Designing an antibody Fv against a HicB family antitoxin

A tryptophan on a β-strand is the landmark of this site on the target, a type II toxin-antitoxin system HicB family antitoxin. The strands also carry acidic and hydrophobic side chains, while nearby helices and loops supply aromatic rings and arginines.

Target sequence: MRKLTCYAWGRPGDWEAICVDYDLPAQGETLDEVRRELADAVDTYLEYVADLPASERQAFLNRKAPLSLRLRLSLESKASQVLTALRLTSDRGGLARARFVVTPTA

Starting antibody Fv: VH: QVQLKQSGPGLVAPSQSLSITCTVSGFSLTYVEVSWVRQPPGKGLEWLGVIYPGGNALYNSALKSRLTISKDNSKSQVFLKMNSLQSEDTARYYCASSDFFGTEFAYWGQGTSVTVSA VL: DVLMTQSPLSLPVSLGDQASISCRSSQSSFFGDLSNYFEWYLQKPGQSPKLLIYKVSNRASGVPNRFSGSGSGTDFTLKISRVEAEDLGVYYCFQRGVVRYTFGGGTKLEIK

Predicted complex (target, then binder):
Amino acid sequence: MRKLTCYAWGRPGDWEAICVDYDLPAQGETLDEVRRELADAVDTYLEYVADLPASERQAFLNRKAPLSLRLRLSLESKASQVLTALRLTSDRGGLARARFVVTPTA
Amino acid sequence: QVQLKQSGPGLVAPSQSLSITCTVSGFSLTYVEVSWVRQPPGKGLEWLGVIYPGGNALYNSALKSRLTISKDNSKSQVFLKMNSLQSEDTARYYCASSDFFGTEFAYWGQGTSVTVSA
Amino acid sequence: DVLMTQSPLSLPVSLGDQASISCRSSQSSFFGDLSNYFEWYLQKPGQSPKLLIYKVSNRASGVPNRFSGSGSGTDFTLKISRVEAEDLGVYYCFQRGVVRYTFGGGTKLEIK
Repeated sequence: MRKLTCYAWGRPGDWEAICVDYDLPAQGETLDEVRRELADAVDTYLEYVADLPASERQAFLNRKAPLSLRLRLSLESKASQVLTALRLTSDRGGLARARFVVTPTA
Repeated sequence: QVQLKQSGPGLVAPSQSLSITCTVSGFSLTYVEVSWVRQPPGKGLEWLGVIYPGGNALYNSALKSRLTISKDNSKSQVFLKMNSLQSEDTARYYCASSDFFGTEFAYWGQGTSVTVSA
Repeated sequence: DVLMTQSPLSLPVSLGDQASISCRSSQSSFFGDLSNYFEWYLQKPGQSPKLLIYKVSNRASGVPNRFSGSGSGTDFTLKISRVEAEDLGVYYCFQRGVVRYTFGGGTKLEIK
């Protein structure tokens, strides 16, 4: 079972997300929409990769977001969890945040 | 070797829709992102959106309600559709493709000049 | 969302001069260092833009070594050590955030 690490952030009407395992972004008007858009993008991407010659697939499967971005998003997620546990706001710059996992359907 | 060739109408009436086609040769759309960028007369470049190899698209948030980017891999074509044009949409419209290794606009089309006039 | 501020807007030079073009990004430090998403483009008169520099400092294929890019965080610089006639045109910086893609306003390099 492959679980893909994803992050979302936004305000009402203006949400962004990324799957860092494949450097795949998405945008949407709500958190639910952007999560669905990103899951669909991952499924479409992996279907596309499956149609490539076997020798080319690993480059696409190893196409990660830049390390500095992955580290930043991981740290922001952990900081948000700590602030929530200490009953402090996690609203940095007015943004709502979420970390979630996508499991490919195909 | 890699070429992006654009086609589409150059004159559009206000409130109407714009459709531009970008035909790619020298590589497969299965490996690249294709963006649309516009340049109003005498002004700078403005990114409009991108379509990924798998067919998902992202858009400039200020314009997203009016834009649709799609593609047909079998014809090696990427399409830009923009609705509800107004005079400020007068510009030269470019398609541009990534390479796989990190360059966002590695190859550019020749541009399509679009004028919106009453 | 993201604003890319280039300076100067116009840069008159003599052939053989050194030229320096600055770009400042308003890209949120919320996402850390996004320098992997920073590029420079040149648009010569009557032509489509062409890639010069990707990932801050890497020259695209066929770009002479008199072009060099540098910077980090929000401040980036393109330098041309000795300007030649073929270098004239408008230079654009570009930065991608995660979903926010933005060009700078342009710097016109022209002969005095």

Every structure and every shift in binding described here is computed, not measured. Antibody residues carry H: for the heavy chain or L: for the light chain, and target residues have no prefix. Numbering runs sequentially along each chain, not by an antibody scheme. Each candidate is built on the running best, initially the starting Fv, and compared with it.

Candidate 1. Do H:L58R and L:Y37F together favour binding or disfavour it? Result: they strongly disfavour it in the prediction. In the starting design, H:Leu58 of CDR-H2 lies against the strand residues Pro25, Ala26 and Gln27, while L:Tyr37 of CDR-L1 hydrogen-bonds to Asp23 and rests on Pro66. The variant cannot be placed reliably. A charge on that strand or the missing hydroxyl could each be costly.

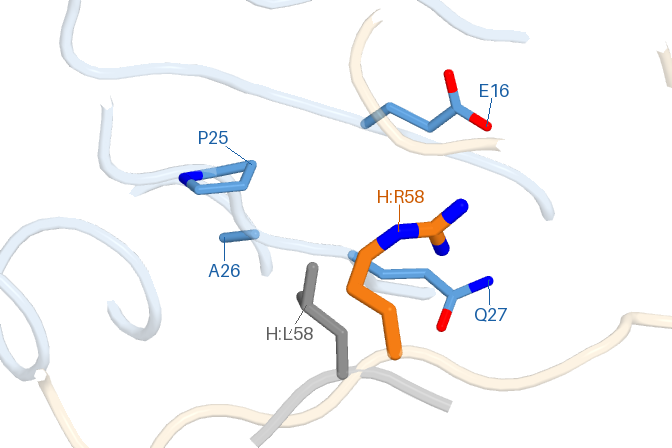
H:L58R beside Glu16, Pro25, Ala26 and Gln27, with the old side chain gray, the new one orange and target residues blue. In every panel, a dashed line is a polar contact in that particular model; some don't hold up in repeat predictions, and the text doesn't count them.

Candidate 2. Judge the variant with H:Y52F and L:V99P: does predicted binding drop? Result: yes, it drops steeply. H:Tyr52 of CDR-H2 contacts Pro25, and L:Val99 of CDR-L3 contacts Glu16. Phenylalanine removes a hydroxyl, while proline removes a backbone NH and constrains the loop. With no dependable structure for the variant, neither change can be singled out.

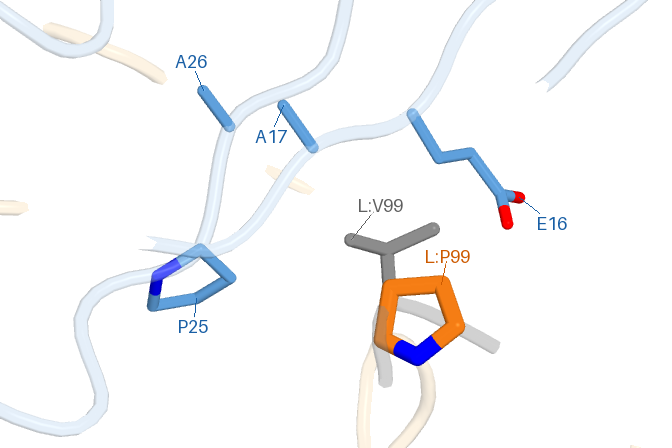
L:V99P with Glu16, Ala17, Pro25 and Ala26.

Candidate 3. What's the verdict on H:Y52W with L:F31G? Result: unfavourable, with weaker predicted binding. H:Trp52 keeps the tyrosine's contact with Pro25. In CDR-L1, L:Phe31 leans on Trp9 and Leu69, whereas glycine only grazes Glu76. The cost may come from a more flexible light-chain loop or from the bulkier heavy-chain ring.

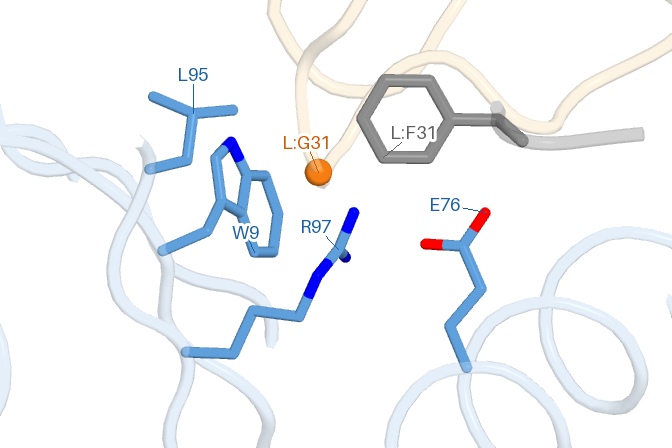
L:F31G near Trp9, Glu76, Leu95 and Arg97, with the old binder laid onto the new pose.

Candidate 4. Is the interaction with the target likely to be reinforced by L:F30R? Result: no, likely left as is, so the change is not kept. L:Phe30 of CDR-L1 sits against Leu95 and Arg97. Arginine merely brushes these, along with Arg72 and Glu76, which suggests that the ring's packing contributes little.

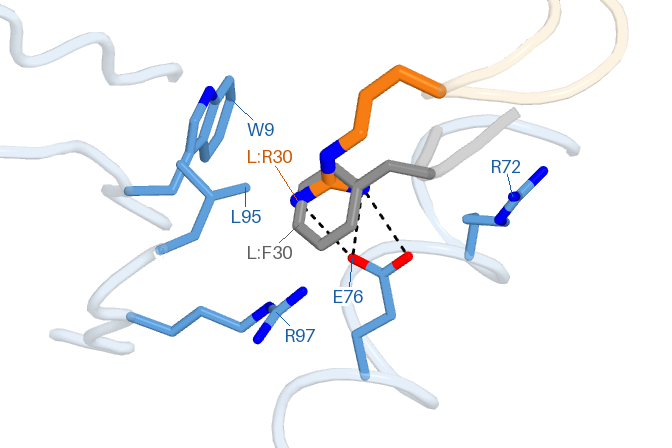
L:F30R among Trp9, Arg72, Glu76, Leu95 and Arg97.

Candidate 5. Does L:V98S favour binding or disfavour it? Result: it is predicted to disfavour it. L:Val98 of CDR-L3 nestles into a hydrophobic patch formed by Trp9, Ile18 and Leu69. The serine variant's placement is uncertain, but a small polar side chain probably covers this patch poorly and gives up favourable contacts with water when buried.

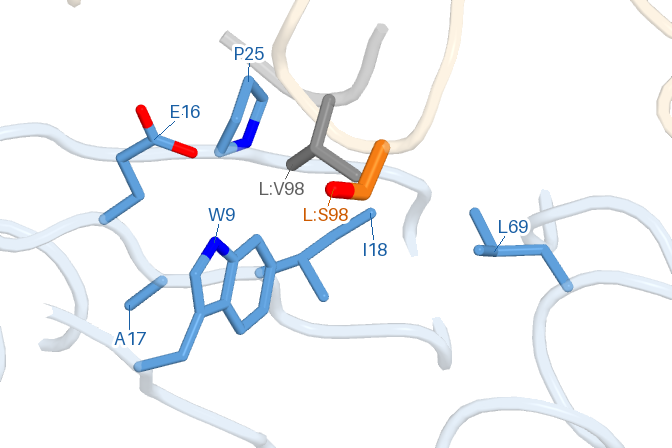
L:V98S with nearby target residues, including Trp9, Ile18 and Leu69.

Candidate 6. Judge H:L58Q with H:Y59M: does modelled binding drop? Result: yes, sharply. These CDR-H2 neighbours follow the target strand, with H:Leu58 covering Pro25 to Gln27 and the backbone of H:Tyr59 hydrogen-bonding to Gln27. No trustworthy pose emerges. Methionine could in principle keep a backbone bond, so the polar glutamine is a plausible culprit, although the pair does not isolate it.

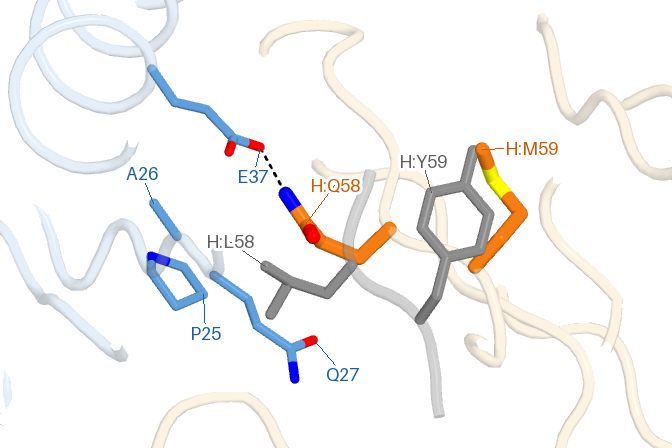
H:L58Q and H:Y59M beside Pro25, Ala26, Gln27 and Glu37.

Candidate 7. What's the verdict on L:F30V with L:V98E? Result: unfavourable, as computed binding weakens. The changes replace the ring lying on Leu95 and Arg97 and the valine in the Trp9 patch, and the new contacts are unclear. Since L:Phe30 can give way to arginine at no evident cost, a carboxylate facing hydrophobic surface seems the likelier problem.

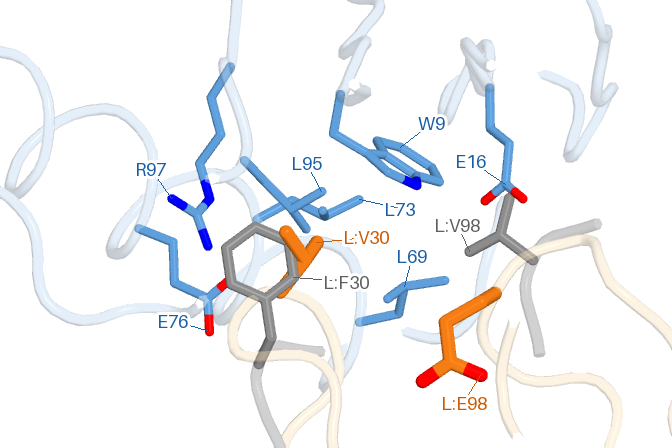
L:F30V and L:V98E with target residues including Trp9, Glu16, Leu69, Leu95 and Arg97.

Candidate 8. Are H:T30W and H:L58Y likely to reinforce the interaction? Result: no, they likely undermine it. H:Thr30 of CDR-H1 touches the helix residue Tyr48 and hydrogen-bonds to it through the backbone, while H:Leu58 fits against Pro25, Ala26 and Gln27. A large ring might crowd either spot, but the modelled complex is too uncertain to say.

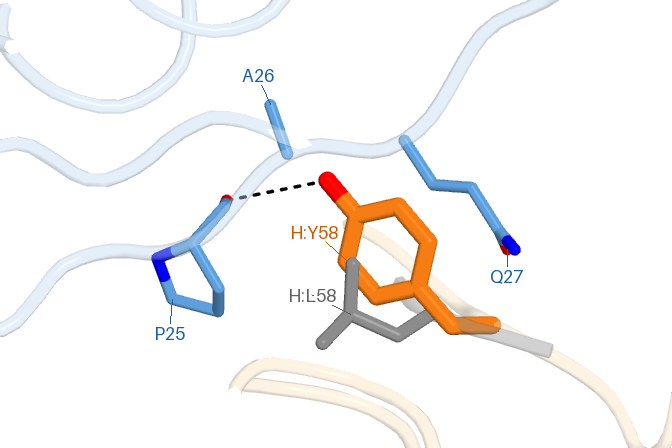
H:L58Y beside Pro25, Ala26 and Gln27.

Candidate 9. Do H:T30F, H:N56W and H:F100M favour binding or disfavour it? Result: neither, the prediction suggests, and none is kept. H:Phe30 still touches Tyr48 but lacks the backbone hydrogen bond. In CDR-H2, H:Trp56 retains the asparagine's contact with Ala41, reaches Glu37 and hydrogen-bonds to the backbone of Pro25. In CDR-H3, H:Met100 loses the phenylalanine's faint contact with Phe60. Gains and losses may cancel.

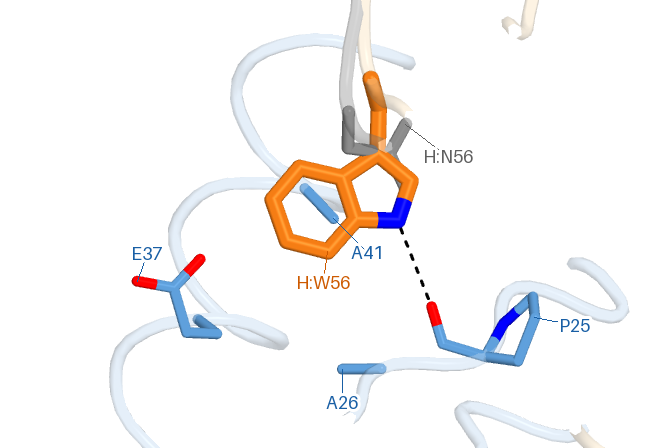
H:N56W with Pro25, Ala26, Glu37 and Ala41.

Candidate 10. Judge the L:F31Q variant: does predicted binding drop? Result: no, it holds steady, and the starting design remains the running best. Glutamine gives up the ring's contacts with Trp9 and Leu69 and only skims Arg72. That packing appears dispensable, so the loss in candidate 3 more probably reflects glycine itself or H:Y52W.

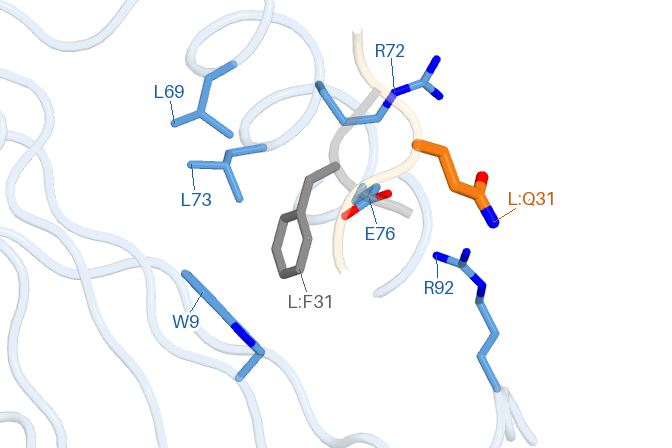
L:F31Q with target residues including Trp9, Leu69 and Arg72.

Candidate 11. What's the verdict on H:L58I? Result: favourable. Predicted binding improves, and this becomes the running best. Like leucine, isoleucine covers Pro25, Ala26 and Gln27, while elsewhere L:Val98 loses touch with Leu69. These contacts do not explain the gain. Perhaps a β-branched side chain of the same size and hydrophobicity sits more neatly on the strand.

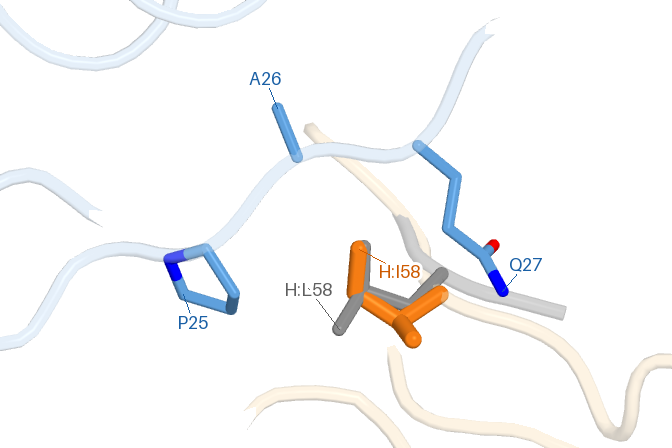
H:L58I beside Pro25, Ala26 and Gln27.

Candidate 12. Is the interaction likely to be reinforced by L:R100H? Result: no, likely undermined. L:Arg100 of CDR-L3 forms salt bridges with Asp14 and Glu16. Histidine, shorter and mostly neutral, manages only a hydrogen bond to Glu16. This acidic pair seems to call for a positive charge with a long reach.

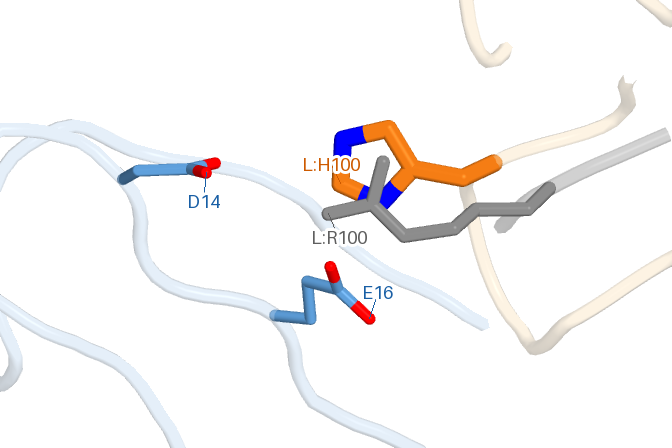
L:R100H with Asp14 and Glu16.

Candidate 13. Does L:V99Y favour binding or disfavour it? Result: it heavily disfavours modelled binding. Where valine rests on Glu16, tyrosine reaches Trp9, Ile18 and Pro25 and hydrogen-bonds to Asp23. The antibody shifts, however: L:Phe31 picks up Leu75, but L:Ser29 loses its backbone bond to Arg72, and L:Phe30 leaves Trp9 and Leu95. The large ring apparently makes its own contacts at the expense of the overall fit.

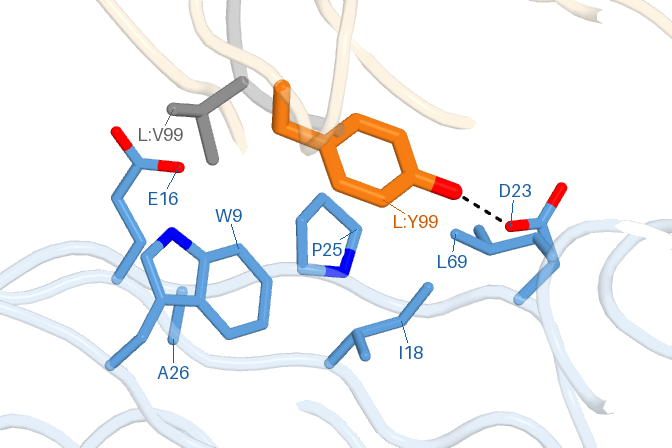
L:V99Y with target residues including Trp9, Glu16, Ile18, Asp23 and Pro25.

Candidate 14. Judge L:S29D with L:V99T: does computed binding drop? Result: no, it climbs, and both changes join H:L58I in the running best. In CDR-L1, L:Asp29 keeps the serine's backbone bond to Arg72, whose charge it may complement. L:Thr99 still lies on Glu16, now hydrogen-bonds to it through both side chain and backbone, and touches Gln27. L:Arg100 also settles against Glu16. Threonine's valine-like shape with a hydroxyl could explain the gain, though the changes are not tested separately.

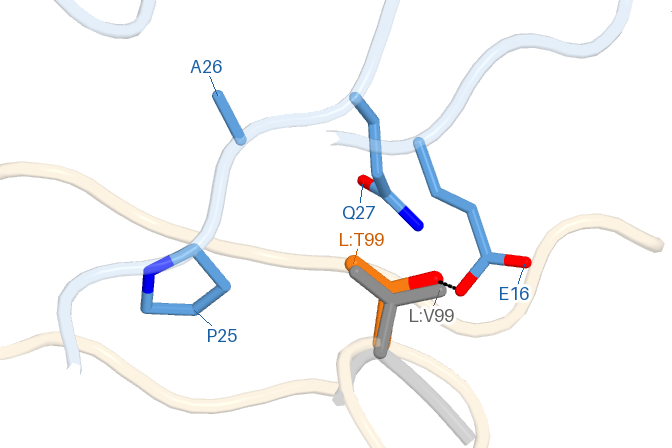
L:V99T with Glu16, Pro25, Ala26 and Gln27.

Candidate 15. What's the verdict on H:L29I? Result: unfavourable, with weaker binding expected. H:Leu29 of CDR-H1 hardly reaches Tyr48, and isoleucine makes no lasting target contact. Elsewhere, L:Phe30 gains contact with Arg97 and L:Asn36 hydrogen-bonds to Ser68. The contacts leave the loss unexplained, though leucine may help support the shape of its own loop.

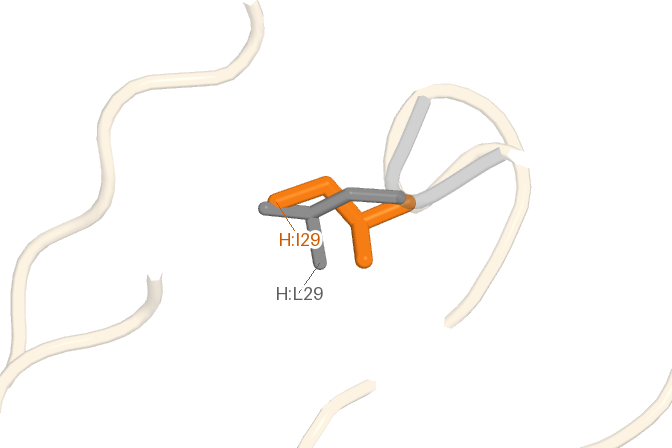
H:L29I, with the old binder laid onto the new pose and no target residue close enough to draw.

Candidate 16. Is the interaction likely to be reinforced by L:V98Y? Result: no, likely undermined, and severely. In the running best, the valine fits against Trp9, Ile18 and Pro25. Tyrosine trades this for a backbone bond to Glu16, and the antibody moves. H:Thr30 loses its packing against Tyr48, H:Tyr31 swaps Glu56 for Thr44 and Tyr48, and H:Lys64 gains a salt bridge with Glu29. The hydrophobic patch probably has no room for so large a ring.

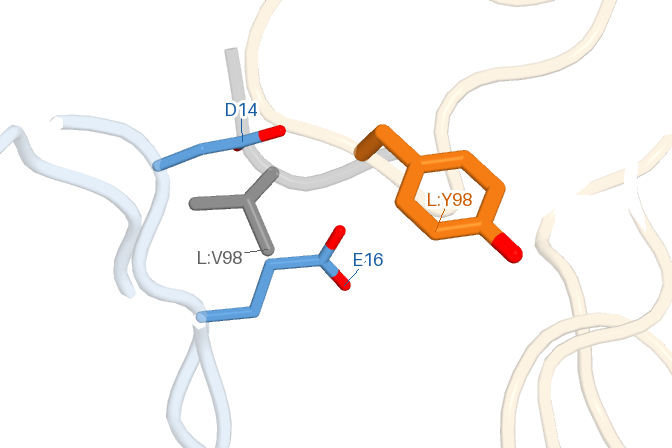
L:V98Y near Asp14 and Glu16, with the old binder laid onto the new pose.

Candidate 17. Do H:T30S, H:Y31R and H:G54A favour binding or disfavour it? Result: they are predicted to favour it, and all three are kept. H:Ser30 preserves the backbone bond to Tyr48 without threonine's packing. H:Arg31 gives up the tyrosine's hydrogen bond and packing with Glu56, and its contact with Phe60 fades. In CDR-H2, where glycine only grazes Thr44 and Tyr48, H:Ala54 presses against both and against Tyr45. H:Phe101 gains Ala59, Phe60 and Arg63, while H:Asn56 leaves Ala41. The added methyl may fill a gap against the helix, but the credit belongs to the set.

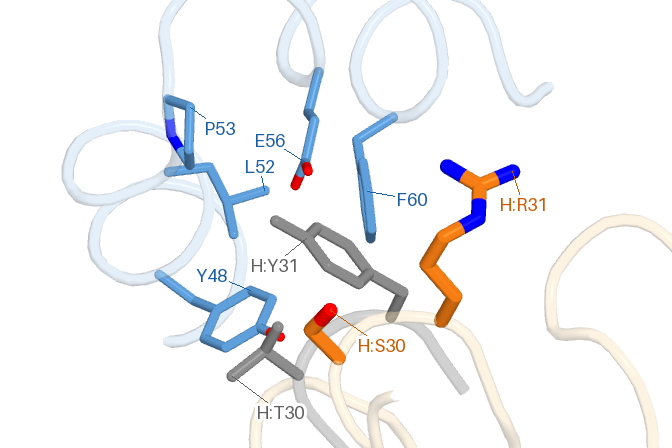
H:T30S and H:Y31R with Tyr48, Leu52, Pro53, Glu56 and Phe60.

Candidate 17 is the overall best, with far better predicted binding than the start and a confidently modelled interface. It carries H:T30S, H:Y31R, H:G54A, H:L58I, L:S29D and L:V99T.

Final sequence: VH: QVQLKQSGPGLVAPSQSLSITCTVSGFSLSRVEVSWVRQPPGKGLEWLGVIYPAGNAIYNSALKSRLTISKDNSKSQVFLKMNSLQSEDTARYYCASSDFFGTEFAYWGQGTSVTVSA VL: DVLMTQSPLSLPVSLGDQASISCRSSQSDFFGDLSNYFEWYLQKPGQSPKLLIYKVSNRASGVPNRFSGSGSGTDFTLKISRVEAEDLGVYYCFQRGVTRYTFGGGTKLEIK

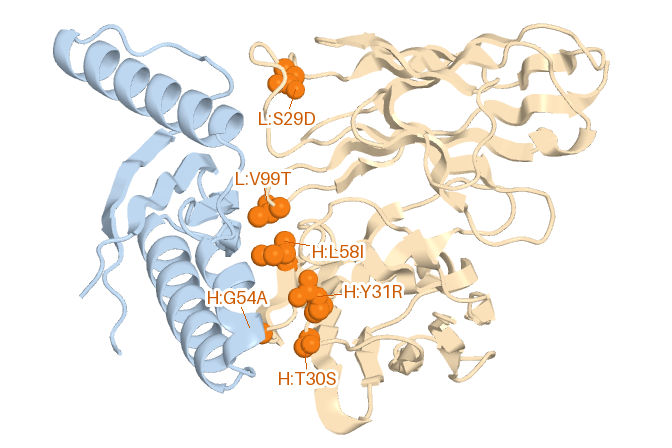
The whole final complex, with the target pale blue, the binder pale orange and side chains that differ from the start as orange spheres.

What does this target want from a binder? Along its strands, the predictions favour compact, β-branched side chains: H:Ile58 over Pro25 to Gln27, hydrophobic L:Val98 on Trp9 and Ile18, and hydrogen-bonding L:Thr99 at Glu16. Beside them, they favour the long, positive L:Arg100 at Asp14 and Glu16.

On the helices and loops, the favoured design sets small residues, H:Ser30, H:Pro53 and H:Ala54, around Tyr48. The aromatic H:Phe100 and H:Phe101 meet Phe60 and Arg63, and the acidic H:Glu33 pairs with Arg63, although none of these is tested alone. H:Tyr52 on Pro25 and L:Tyr37 on Pro66 also remain, and every candidate that replaces either fares worse, always alongside another change.

L:Phe30 and L:Phe31 each tolerate a polar replacement. The predictions argue against polar or bulky residues in place of L:Val98, tyrosine in place of L:Thr99, histidine for L:Arg100 and isoleucine for H:Leu29. Less certainly, because the evidence comes from paired changes, they also discourage proline in place of L:Thr99, glycine for L:Phe31, and charged, polar or aromatic substitutes for H:Ile58.